Engineer: The target is a lipoyl-binding domain-containing protein from Roseobacteraceae: MQTKRSQKAGGFTAMKEHVYITGTGERVRERGGLVEVGLSPEAQVALGDLLHFQSLKVGDRVKEGDRLFVVEGNLTAAEFYSPVDGYIDSVTGDPKISDWLVTLKPREM

The starting nanobody is: QVQLQESGGGLVQPGGSLRLSCAASGSVSSILAMGWYRQPPGKQREWVATIAISGSTYYADSVKGRFAISRDNAKNTVYLQMNDLKPEDTAVYYCNAWTGGRLSWGQGTQVTVSS

Analyst: All structures and binding effects here are computed predictions, untested by experiment.

Engineer: In the binder, A33 rests against target E42, and T50 against E42 and V45. Is the A33L, T50Y variant an upgrade or a downgrade?

Analyst: A large predicted downgrade, with no reliable binding pose. Both side chains grow and may crowd target E42. The starting design remains our reference, the best so far.

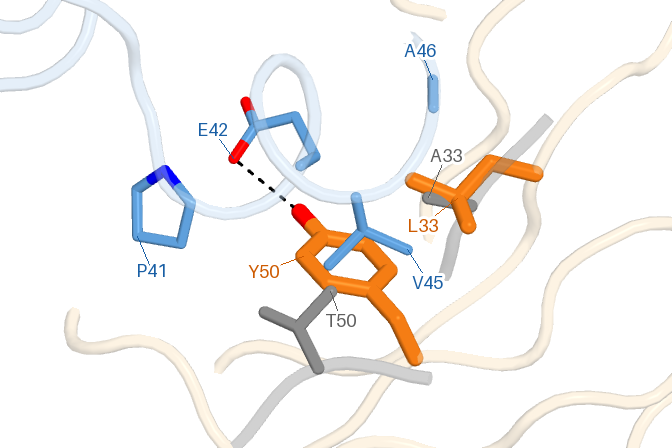
A33L and T50Y near target P41, E42, V45 and A46, with old side chains gray, new ones orange and target residues blue. Only one of the repeated predictions is pictured each time, with dashes for its possible hydrogen bonds; the text follows the consensus of the predictions, so the two can differ.

Engineer: Binder N96 hydrogen-bonds to target E42, which T50 also touches. Does T50R with N96D undermine what the reference does well?

Analyst: Yes, badly, according to the prediction, and no convincing complex emerges. Aspartate cannot donate asparagine's hydrogen bond and probably repels the glutamate, while arginine may be too long.

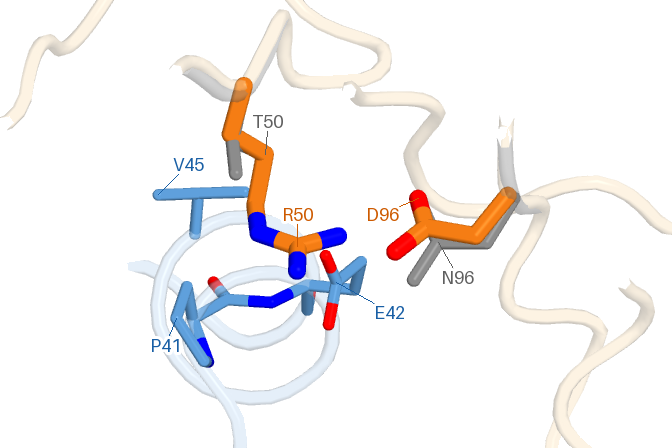
T50R and N96D laid onto the reference pose, near target P41, E42 and V45.

Engineer: Binder L32 grazes target A46 and T76, beside A33 on target E42. Any binding penalty from L32M with A33Y?

Analyst: Yes, a heavy predicted penalty. The binder's placement becomes uncertain. A tyrosine ring may not fit where alanine's methyl sits, though the methionine could also contribute.

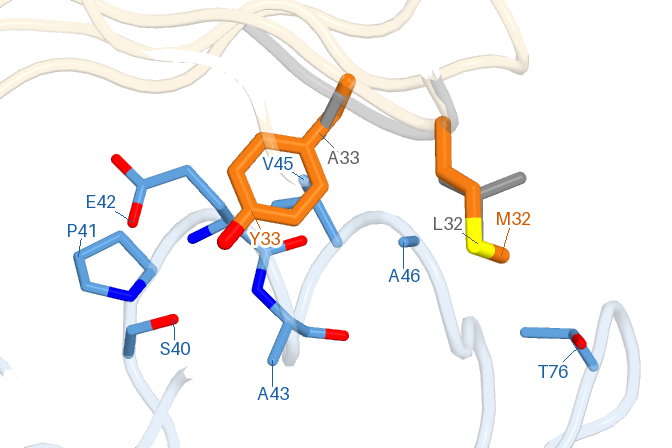
L32M and A33Y laid onto the reference pose, near target E42, V45, A46 and T76.

Engineer: Consider T50Y with L103A. Binder T50 meets target E42 and V45, while L103, in CDR3, touches target I21, G25 and E42 and shares a backbone hydrogen bond with G23. Does the pair raise, lower or preserve binding?

Analyst: It lowers predicted binding sharply, leaving no trustworthy pose. Alanine could keep a backbone bond, so lost leucine packing or tyrosine's bulk is the likelier cause.

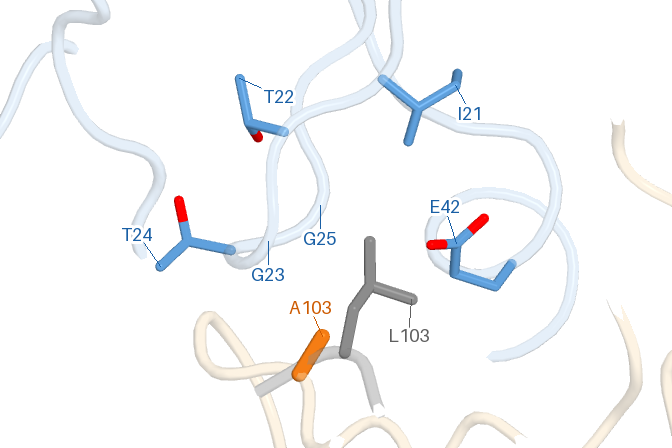
L103A near target I21, G23, G25 and E42.

Engineer: Binder S54 has no stable contact. W98 hydrogen-bonds to the target's T24 backbone and lies against G25, E42, A43, A46, A78 and F80. Would S54D with W98Y tighten or loosen the grip?

Analyst: Tighten it, in the model, and this variant becomes the reference. The pose shifts. Y98 keeps target E42, A43 and A46 but gives up the rest, and D54 still has no steady partner. A smaller ring may let the binder settle better against that helix, but the contacts don't explain the gain, and neither mutation is isolated.

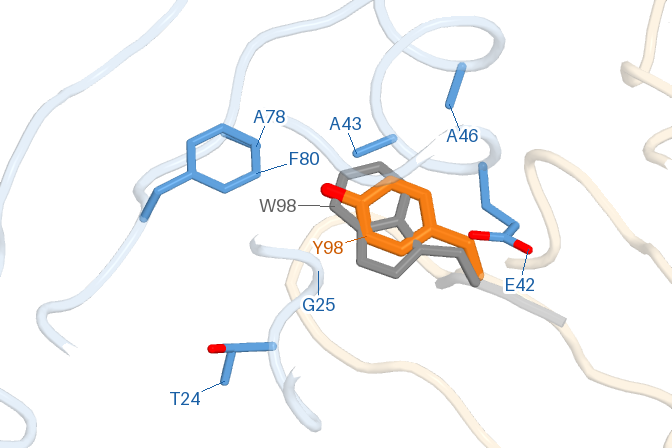
W98Y among target T24, G25, E42, A43, A46, A78 and F80.

Engineer: Binder G101 brushes target G23 and T24. L103 now touches target G25 and E42 and retains its bond to G23. Does G101R with L103I undermine the reference?

Analyst: No, it is predicted to build on it, and both mutations carry forward. R101 remains a glancing contact. I103 keeps the backbone bond and target G25 but leaves E42. Binder T50 also loses target E42, and binder A52 loses target V45. The contacts offer no clear explanation, though branched isoleucine might favor the extended backbone that pairs with G23.

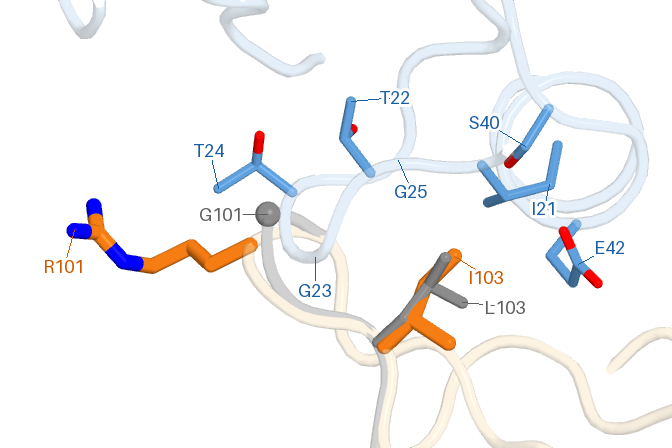
G101R and L103I near target G23, T24, G25 and E42.

Engineer: Binder Y98 covers target E42, A43 and A46, and I103 sits by target G23 and G25. Any penalty from Y98D with I103Q?

Analyst: Yes, a severe one is expected, with no dependable pose. Aspartate removes the ring and would put negative charge near target E42, while glutamine makes a hydrophobic contact polar. Either could hurt.

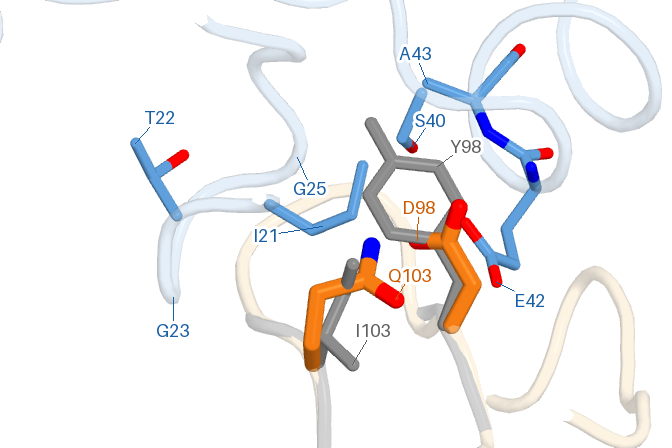
Y98D and I103Q laid onto the reference pose, near target G23, G25, E42 and A43.

Engineer: Consider A33Y with I103T. Binder A33 now only skims target E42 and V45, and I103 leans on target G25. Does binding rise, fall or hold?

Analyst: Predicted binding falls steeply, and the complex is unresolved. Light contact at binder position 33 need not mean room for a ring. Threonine keeps isoleucine's branching but offers less nonpolar surface, which may add to the loss.

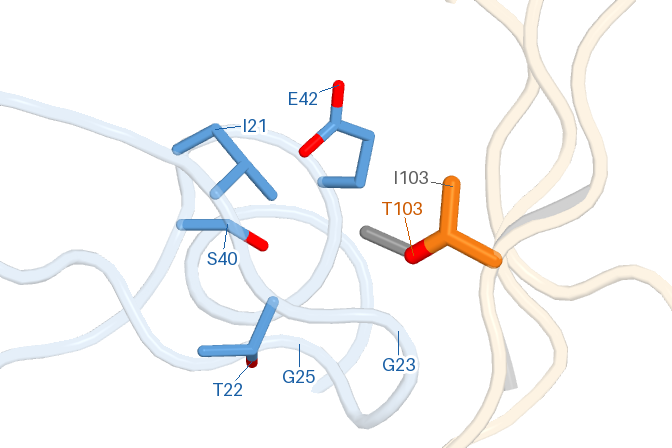
I103T laid onto the reference pose, near target I21, G23, G25 and E42.

Engineer: In the binder's CDR3, G100 just reaches target A78, and R101 grazes target G23 and T24. Would G100W with R101T tighten or loosen the grip?

Analyst: Loosen it greatly, the model suggests, with no settled pose. Such faint contacts hardly explain that. Glycine may permit a loop turn that tryptophan resists, although threonine's share is unknown.

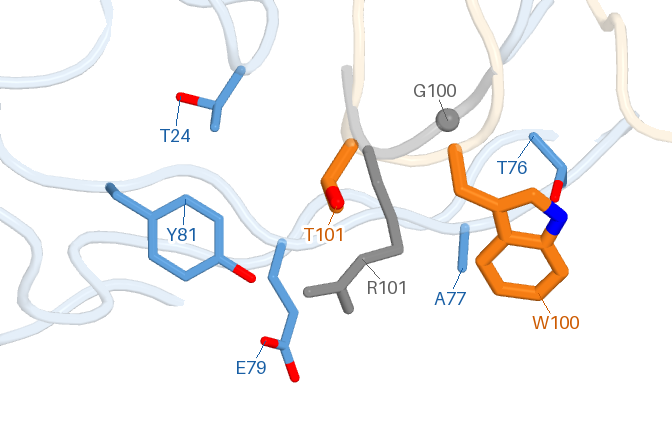
G100W and R101T near target T24, T76, A77, E79 and Y81.

Engineer: Binder L32 contacts target A46, and Y58 contacts target V45. Binder M34 and I53 have no steady partners. Is the L32I, M34T, I53R, Y58A variant an upgrade or a downgrade?

Analyst: A predicted upgrade, so all four join the reference. I32 keeps target A46, A58 only brushes V45, and T34 and R53 make no lasting contact. Elsewhere, binder A52 regains target V45, and binder D54 now rests on target L75. CDR2 may be seating more closely, but no single mutation can take the credit.

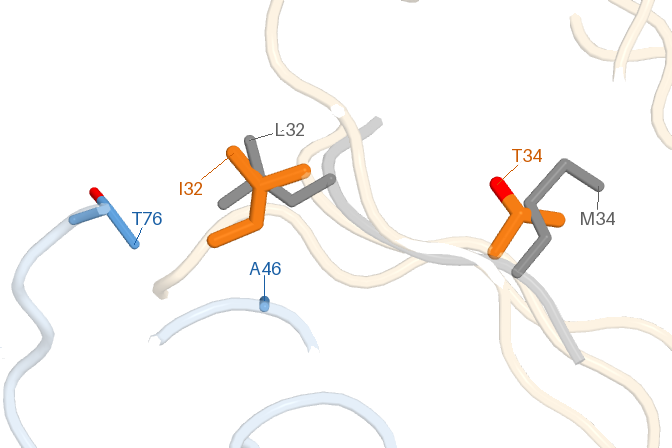
L32I and M34T with target A46 and T76.

Engineer: Binder T50 presses on target V45, which S56 skims. N96 bonds to target E42, and R101 grazes target G23 and T24. Do T50K, S56H, N96S and R101K together undermine the reference?

Analyst: Yes, modeled binding is far worse, and no credible pose remains. Serine may be too short to reach target E42, and lysine too long for threonine's space, as arginine and tyrosine may be.

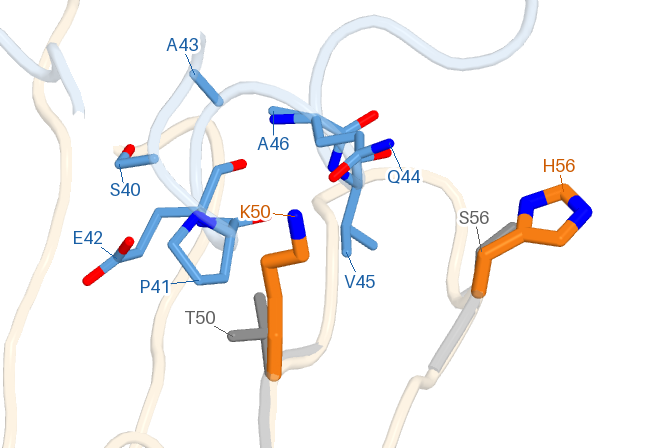
T50K and S56H laid onto the reference pose, along target S40 through A46.

Engineer: Binder A33 sits on target E42 and D54 on target L75. S56 lightly meets target V45, and G100 target A78 and E79. Any penalty from A33G, D54S, S56G and G100Y?

Analyst: Yes, a large computed penalty, without a reliable placement. The new glycines may cost packing and loosen the loops, while tyrosine could strain CDR3 as proposed for tryptophan.

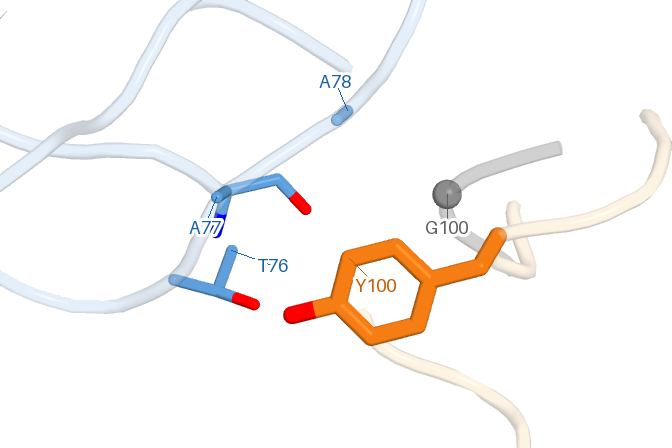
G100Y laid onto the reference pose, near target T76, A77 and A78.

Engineer: Consider A52L with N96R. Binder A52 touches target V45, and N96 hydrogen-bonds to target E42. Does this raise, lower or preserve binding?

Analyst: It lowers expected binding drastically, and the pose is uncertain. Arginine complements glutamate's charge, but probably cannot fit where the short amide does. Leucine may also crowd target V45.

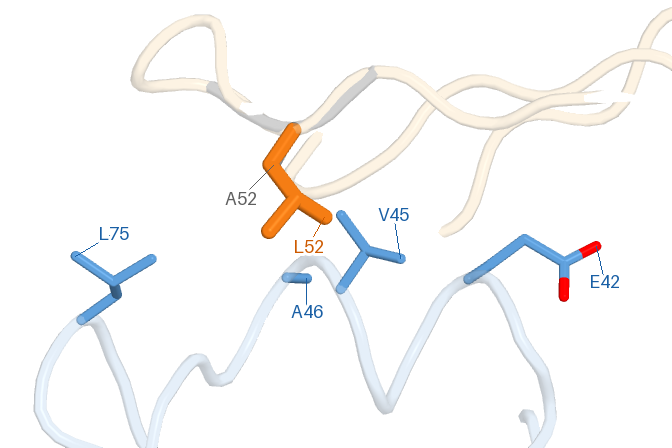
A52L laid onto the reference pose, near target E42, V45, A46 and L75.

Engineer: Binder Y98 lies across target E42, A43 and A46. S56 grazes target V45, while R101 and R102 brush target G23 and T24. Would S56T, Y98L, R101K and R102T tighten or loosen the grip?

Analyst: Loosen it considerably, by prediction, with no convincing complex. Losing the flat ring against the helix is my main suspect, since the other positions are peripheral, but their effects cannot be separated.

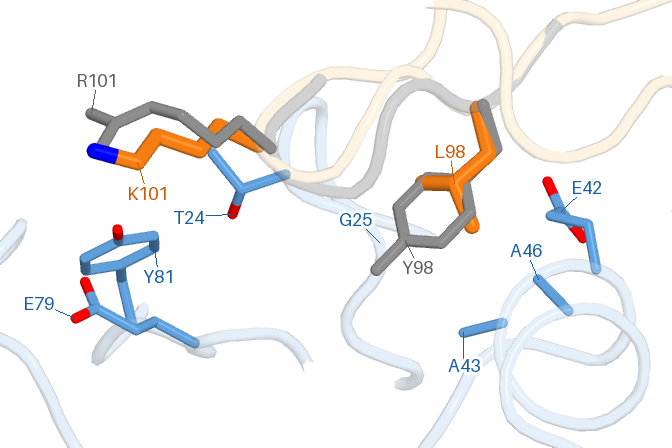
Y98L and R101K near target T24, G25, E42, A43 and A46.

Engineer: Binder A33 and N96 both contact target E42. Is the A33H, N96G variant an upgrade or a downgrade?

Analyst: A major predicted downgrade, and the binder finds no clear position. Glycine removes the amide that bonds to the glutamate, and histidine probably crowds the same spot.

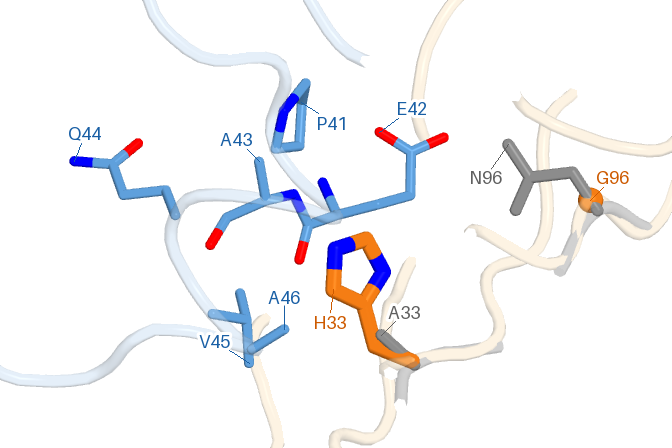
A33H and N96G laid onto the reference pose, along target P41 through A46.

Engineer: Binder I32 rests on target A46, and A33 on target E42. Does I32V with A33V undermine the reference?

Analyst: Yes, predicted binding is far worse. V32 keeps target A46, and V33 reaches E42, V45 and A46. However, binder T50 and A52 lose target V45, and binder D54 loses target L75. The extra bulk at position 33 may prop CDR2 away, gaining local contacts at its neighbors' expense.

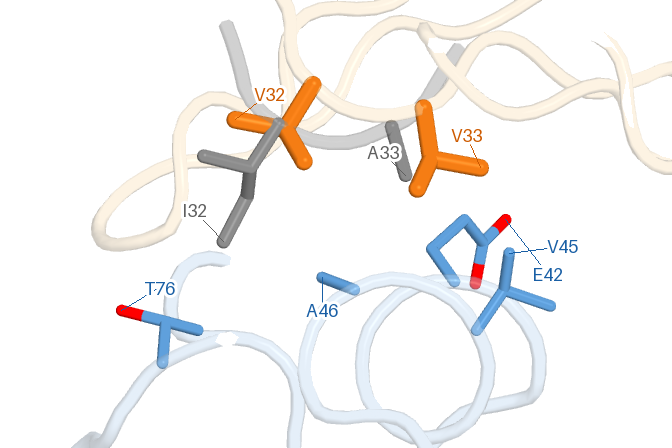
I32V and A33V near target E42, V45, A46 and T76.

Engineer: Which design is best overall?

Analyst: The reference carrying L32I, M34T, I53R, S54D, Y58A, W98Y, G101R and L103I. It is predicted to bind far better than the start, with a confidently modeled interface: QVQLQESGGGLVQPGGSLRLSCAASGSVSSIIATGWYRQPPGKQREWVATIARDGSTAYADSVKGRFAISRDNAKNTVYLQMNDLKPEDTAVYYCNAYTGRRISWGQGTQVTVSS

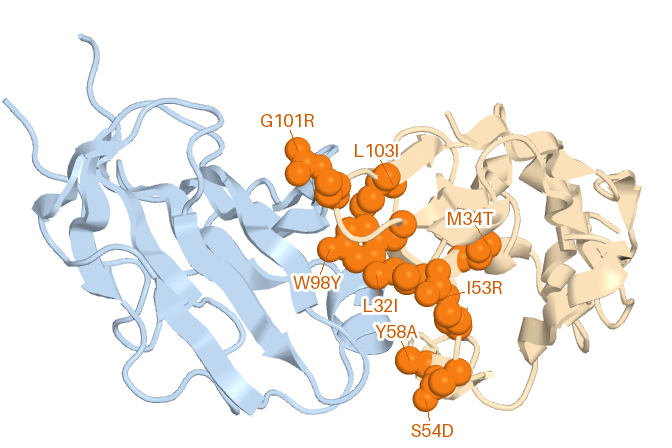
The final complex, with the target pale blue, the binder pale orange and side chains that differ from the start as orange spheres.

Engineer: What does this target want from a binder?

Analyst: The predictions favor a close fit around target E42. Binder Y37 and N96 supply neutral hydrogen-bond donors, A33 a small methyl, and Y98 an aromatic ring that also covers target A43 and A46. In the framework, Y37 also meets target I21, and W47 meets target P41.

Around that core, they favor compact T50 and A52 against target V45, hydrophobic I32 against target A46, and D54 beside target L75. Binder I103 adds nonpolar packing on target G25 and a backbone bond to G23.

They argue against replacing binder A33, N96 or G100, enlarging positions 50 or 52, removing the ring at 98, or making 103 small or polar. Every variant combines mutations, so each of these preferences is an inference.